Substitutions in a minibinder against a Pre-C2HC domain-containing protein

Target, from Acanthoscelides obtectus (possibly one domain of the protein): MPHHTFPLPSERNIHAVIRGVHATLSEIEIKEELQQRGYSPLHIIRLKRGGGVPMPLVVVILPKIEKSQQLFNEHELLGLAIRVEVQKNSRLIG

Starting minibinder, 88 residues: SDYKEIVKFIKENFKNPDIVESLIFILEKYKKKDPKVFEILSKIIKEIAELGDEGALIDVLILVKKYEDGDLTEKELENYLENLKENQ

The predicted pose of the binder on its target:
């Protein structure tokens, strides 16, 4: 079966930044809550700064499907007020 | 590449302070722990700057996550860099 070596632009994932996610919440807790809401997060990455200090924001990678667009309407996660921002995808594979 | 040089480059070319701080932390870590990975990541970041697409820095975060989780090898990081150069 022929497969594309690189994803076409229309096949790129959605990259979102969720702000307001307190550093004590684990990536696993965040993933499980998003899954319970019907999302299919491919990756969740807690951003860290100098000294390995966790920041109150995470990057979430979602498949490019209709349900994923609903993430941008979420205002609360695990009892926290959040803000969800889209990050434009690059030409890079991912 | 020298750590101080790449840090200066990042601060001069990218504006998102949260992403910039996270990339600097990653580079600091790998400069100490794995200079080859540090070099590859530095080159990827420079290629992204040449494209002018700051949003593409998220791809660096994904690559590092996969590498640290054991889902991506150093050779695959090198291949990613080479593919980036070819498929701009």

The site consisted mostly of target strands and adjoining loops. Binder helix 2 lay against target R19, M55, L57 and the stretch from L47 to G52. Helix 4 covered target H15, I45, L47, V59 and I61 and reached E27, Q87, S90 and L92, while helix 5 touched target F6 and L92. All structures and effects on binding described here were predicted by a model, and none was tested in a laboratory. Each trial was built on and compared with the best design so far, called the working design.

1. D18E and D59E lengthened two acidic binder side chains. D18, in helix 2, had formed a salt bridge with target R19 and rested against M55 and L57. D59, in helix 4, had hydrogen-bonded to target S90 and touched L92. The score was essentially unchanged, and neither substitution was kept. E18 preserved the old contacts, E59 moved its hydrogen bond to target H15, and binder D53 bonded to the backbone of target R91. With charge conserved, the extra length seemed to be tolerated.

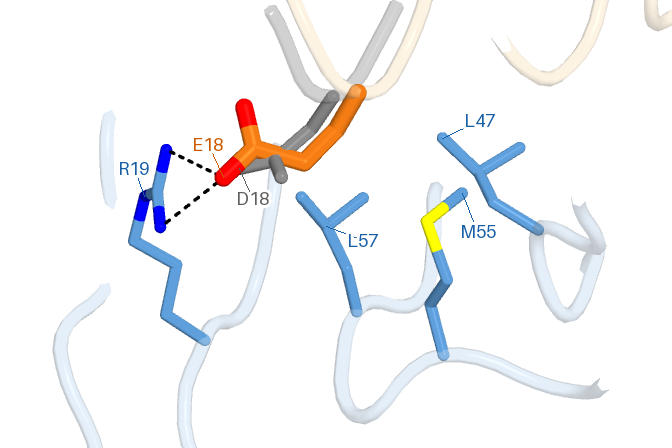
D18E beside target R19, L47, M55 and L57, with the old side chain gray, the new one orange and target residues blue. Only one of the repeated predictions is pictured each time, with dashes for its possible hydrogen bonds; the description keeps to bonds found in a majority of the models.

2. D18K reversed the charge of the binder residue paired with target R19. The variant was inferior by the score and was dropped. It could not be placed reliably on the target, so its contacts were unknown, but trading a salt bridge for repulsion between positive charges was a likely cause.

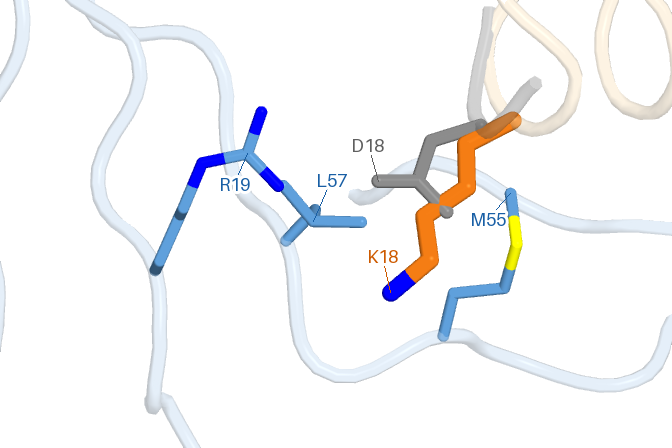
D18K with target R19, M55 and L57.

3. D18L put a hydrophobic side chain where the aspartate had met target R19, M55 and L57, and N87V replaced a helix 5 residue that grazed target F6. By the score, the pair was inferior to the working design, which stayed in place. The binding arrangement was uncertain. Loss of the salt bridge would fit all three replacements of D18, although the effect of N87V could not be separated.

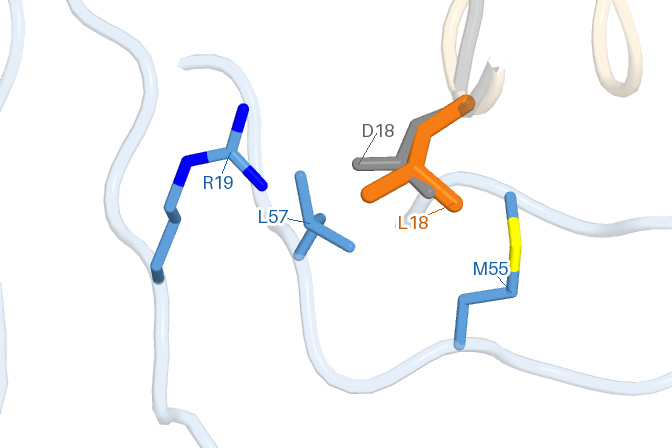
D18L with target R19, M55 and L57.

4. N87Y placed an aromatic ring at the binder position that had brushed target F6. It scored about level with the working design and was not retained. The tyrosine lay against target P7, a peripheral contact that apparently added little.

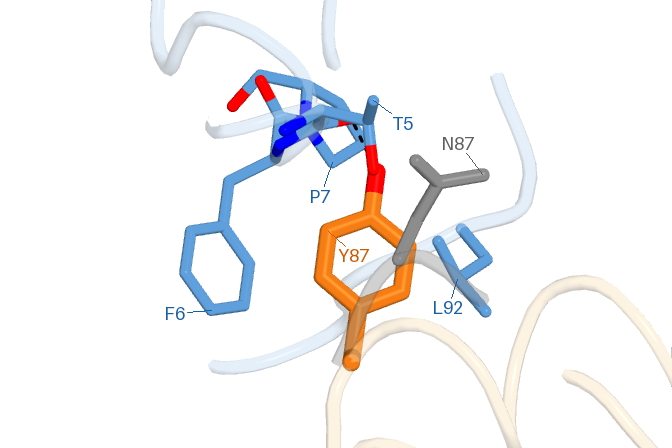
N87Y with target T5, F6, P7 and L92.

5. L51I and K65F were made together. Binder L51, in helix 3, had only skimmed target R91, whereas K65, in helix 4, had formed a salt bridge with target E27 and leaned on I45. This variant was far inferior by the score and was discarded. No dependable placement emerged. Phenylalanine's inability to pair with E27 offered a plausible reason, but the β-branched isoleucine might also have disturbed helix 3.

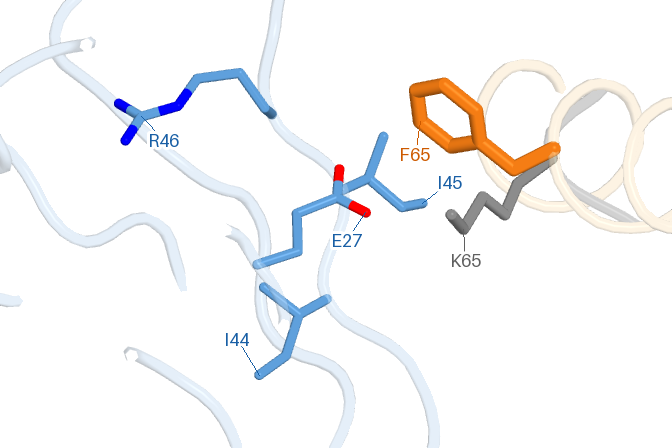
K65F, overlaid on the earlier design's pose, with target E27, I44, I45 and R46.

6. F25Y added a hydroxyl to the helix 2 ring lying across target K48, R49, G50 and G52, and K65R replaced the lysine that met target E27 and I45. The result was superior by the score and became the working design. Y25 kept the same neighbors. R65 retained the salt bridge and the I45 contact and added a hydrogen bond to the backbone of target I44. Arginine's ability to donate several hydrogen bonds may have helped, but neither substitution was tried alone.

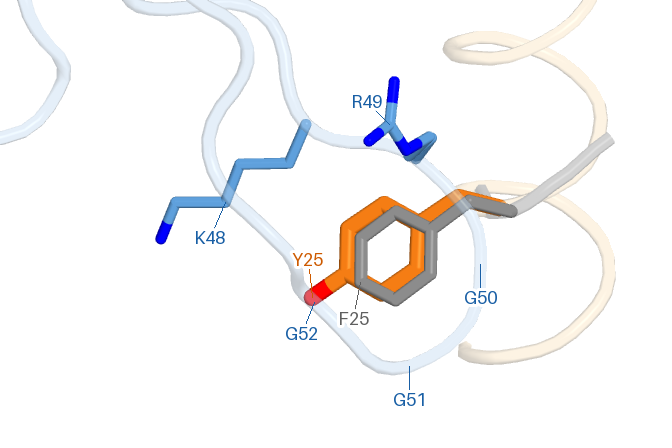
F25Y with target K48, R49, G50, G51 and G52.

7. S22H enlarged a helix 2 serine that had touched target L47 and hydrogen-bonded to the backbone of K48. It proved superior by the score and was carried forward. Histidine kept both interactions while the binder shifted. Binder N16 gained a hydrogen bond to target Q87, and binder E28 gained one to the backbone of target G51. Binder Y25, L61 and R65 lost contact with target G50, L47 and I45, respectively. The benefit may have come from reseating the binder while preserving the bond to K48.

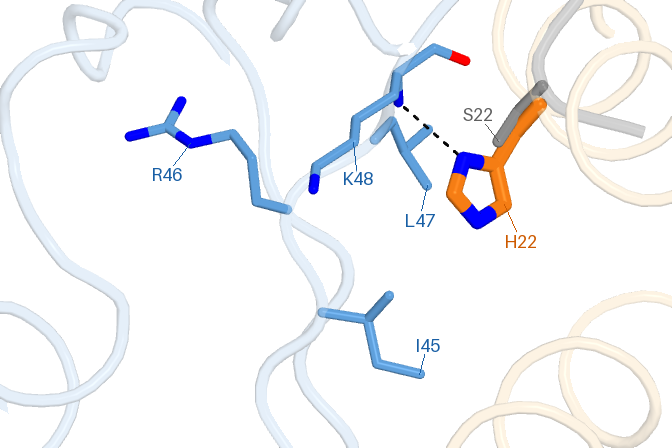
S22H with target I45, R46, L47 and K48.

8. N13S shortened a helix 1 residue that had no persistent contact with the target. The score showed no real difference, so N13 stayed. Although the binder moved, serine likewise found no lasting partner, as expected of a position outside the interface.

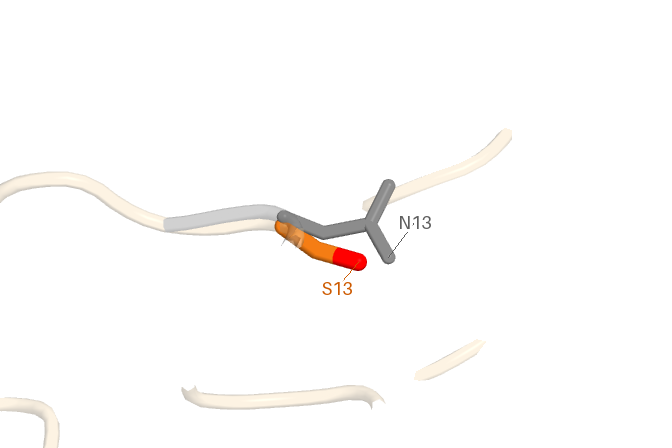
N13S, with the old binder overlaid on the new pose and no target residue near enough to draw.

9. N83M changed a helix 5 residue that had touched target F6 at the start but had no stable contact in the working design. By the score, methionine was superior, and it was adopted. M83 made no consistent contact either, but the binder shifted: its L51 met target L92, its G52 backbone hydrogen-bonded to target R91, and its D53 settled against target S90. Contacts at position 83 did not explain the gain. An indirect effect of methionine's greater preference for helices was possible.

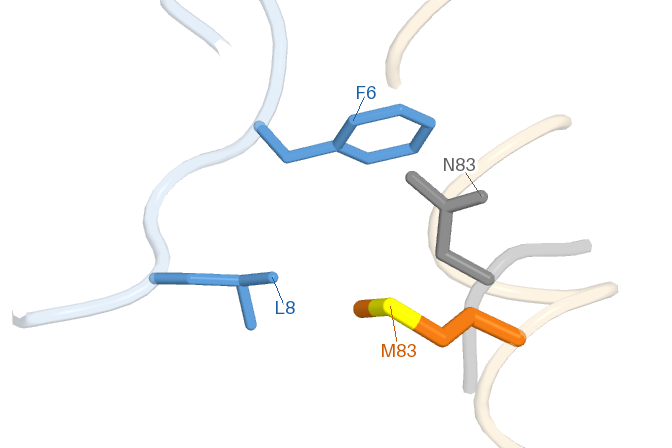
N83M with target F6 and L8.

10. H22W put a larger ring in place of the binder histidine that engaged target L47 and the K48 backbone. It came out far inferior by the score, and H22 remained. Tryptophan still touched L47 but lacked the hydrogen bond. The binder moved, bringing its L61 onto target I45 and V59, while its L51, G52 and D53 lost contacts with target R91 and L92. The indole was probably too bulky to reproduce the bond that serine and histidine had both made.

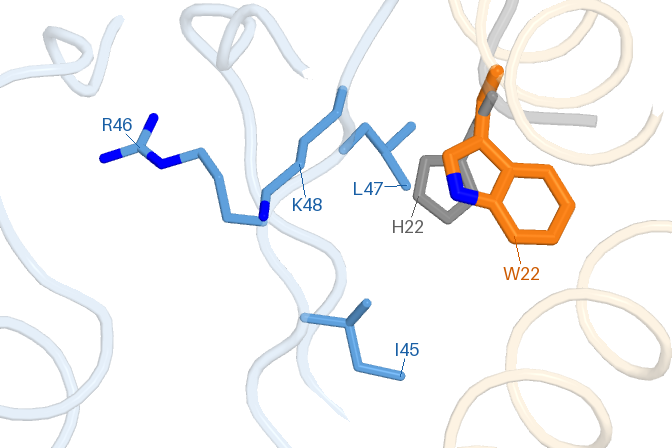
H22W with target I45, R46, L47 and K48.

11. H22L was combined with G55Q. Binder H22 had contacted target L47 and K48, and G55, near the start of helix 4, had lain just within reach of target K88, N89 and S90. The combination was inferior by the score, by a wide margin, and was set aside. The prediction gave no trustworthy arrangement of the complex. A leucine side chain could not bond to the K48 backbone, and glutamine might have crowded the target loop; either or both could have been responsible.

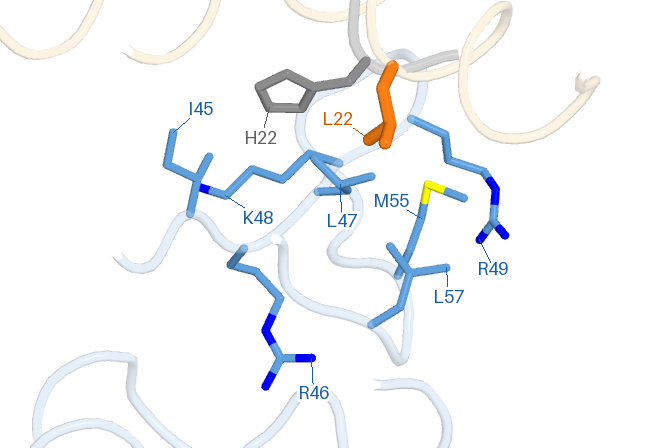
H22L, overlaid on the earlier design's pose, with target I45 to R49, M55 and L57.

12. R65H replaced the binder arginine that paired with target E27 and bonded to the I44 backbone. The score marked it as inferior, and arginine was kept. H65 lost both interactions, instead hydrogen-bonding to target H43 and lying against H43 and I45. Elsewhere, binder D59 replaced D53 as the hydrogen-bond partner of target S90, among other exchanges. Shorter and mostly uncharged, histidine seemed unable to make up for the salt bridge.

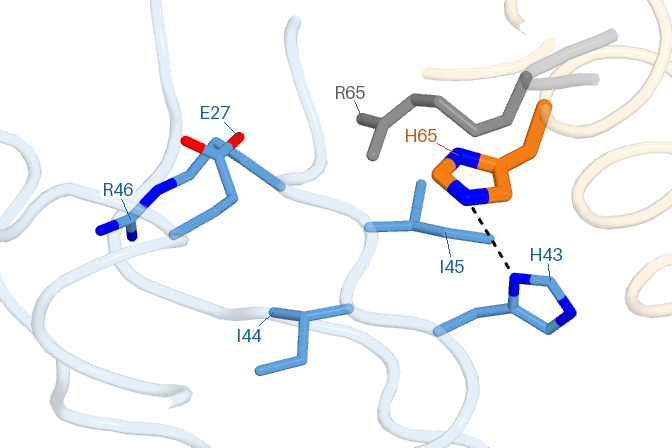
R65H with target E27, H43, I44, I45 and R46.

13. D59S removed a binder charge that by then made only glancing contact with target H15, S90 and I93. The two designs were comparable by the score, and D59 was left in place. Serine had no regular target partner, suggesting that this position contributed little. Binder I58 gained contact with target Q87, and the backbone bond from binder G52 to target R91 disappeared without evident cost.

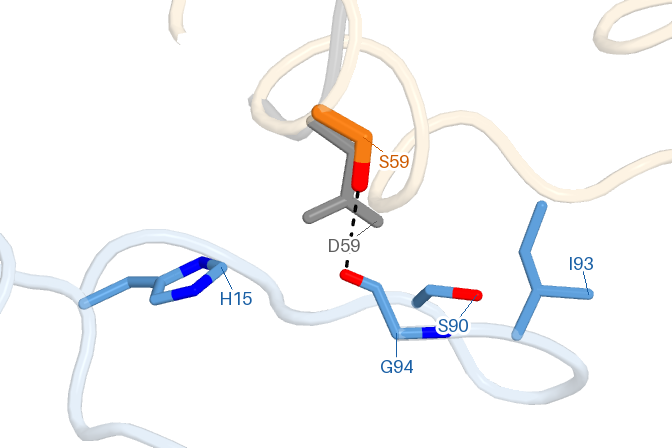
D59S with target H15, S90, I93 and G94.

14. G55W and R65W introduced two tryptophans into helix 4, where glycine had grazed target K88 to S90 and arginine had held target E27 and the I44 backbone. Far inferior by the score, the variant was rejected. W55 lay against target V17, E85 and Q87, with a backbone hydrogen bond to Q87, and W65 rested on target H43 and I45. The binder shifted, and its E28 lost the bond to target G51. The missing salt bridge and the bulk at position 55 were both plausible causes, which this trial could not distinguish.

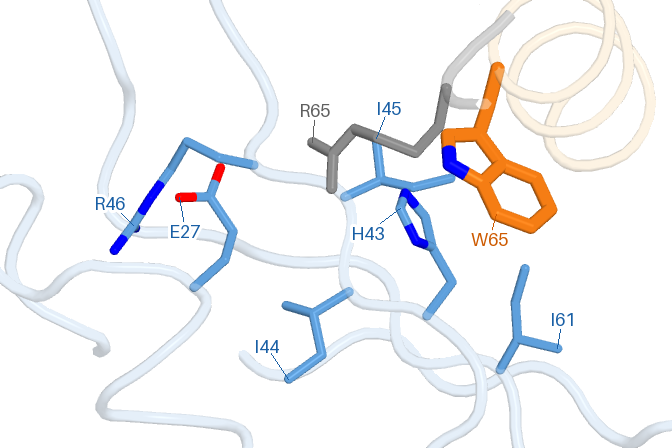
R65W with target E27, H43, I44, I45, R46 and I61.

15. G55K alone replaced the binder glycine bordering target K88, N89 and S90. Lysine was inferior by the score and was not adopted. It touched target N89 and made a backbone hydrogen bond to it, but the binder shifted, losing among others the contact of its L51 with target L92 and the bond from its D53 to target S90. A long, positive side chain may have fitted poorly beside a target loop already carrying K88 and R91.

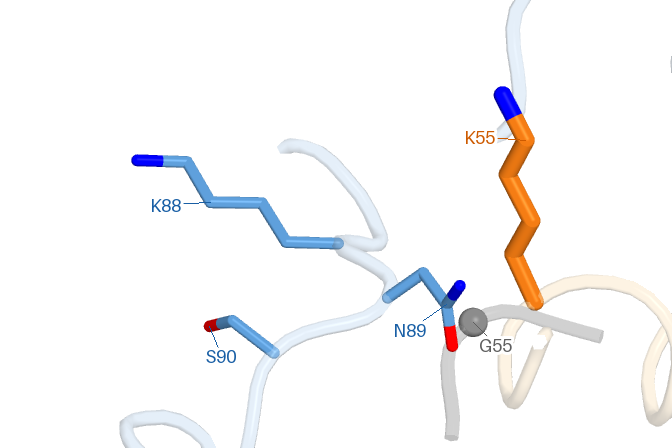
G55K with target K88, N89 and S90.

16. G55P exchanged the same glycine, in marginal contact with target K88 to S90, for a cyclic residue. This design was superior by the score and replaced the working design. P55 nestled against target K88 and N89. Binder I58 traded target V59 for Q87, and binder R65 and K66 met target I45 and H43, respectively. Binder N16 lost its bond to target Q87, and binder D53 its contact with target R91. Proline, often well tolerated in a helix's first turn, probably supplied a compact, rigid surface without the reach of glutamine, tryptophan or lysine.

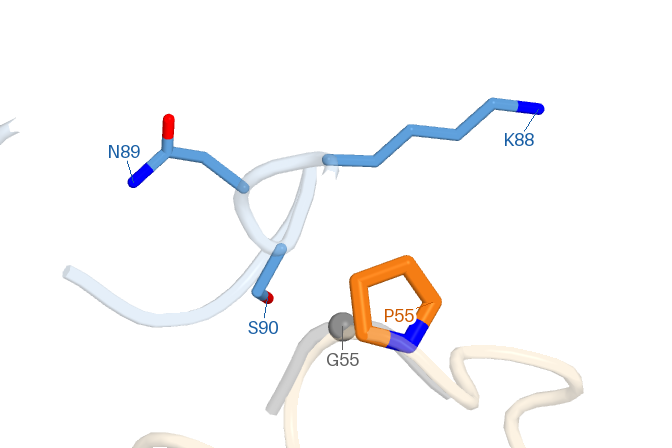
G55P with target K88, N89 and S90.

The best design overall came from trial 16 and carried S22H, F25Y, G55P, K65R and N83M. It was far superior to the start by the score, and its interface was predicted with confidence.

Final sequence: SDYKEIVKFIKENFKNPDIVEHLIYILEKYKKKDPKVFEILSKIIKEIAELGDEPALIDVLILVRKYEDGDLTEKELENYLEMLKENQ

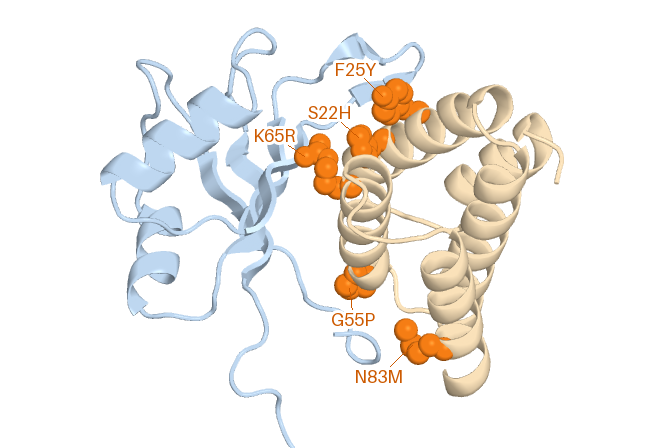
The final complex, with the target pale blue, the binder pale orange and side chains that differ from the start as orange spheres.

Against this target, the predictions favored an interface carried mainly by binder helices 2 and 4. In helix 2, they favored an acid at position 18 facing target R19, and a moderately sized hydrogen-bonding residue at 22 facing the target K48 backbone, with histidine the best tried. An aromatic ring at 25 lay across target K48, R49 and G52, though only phenylalanine and tyrosine were sampled.

In helix 4, they favored proline at 55 against target K88 and N89, and a long, positive side chain at 65 for target E27, with arginine also reaching the I44 backbone. Binder I58 and I62, never varied, supplied hydrophobic contact with the strands. Methionine was preferred to asparagine at 83, and in the final model it joined binder Y80 and L84 around target I93. The changes tried at binder positions 13 and 59, and tyrosine at 87, made little difference.

The predictions disfavored lysine at 18 or 55, tryptophan at 22 and histidine at 65. Less directly, paired substitutions argued against leucine at 18 or 22, other long side chains at 55, and phenylalanine or tryptophan at 65.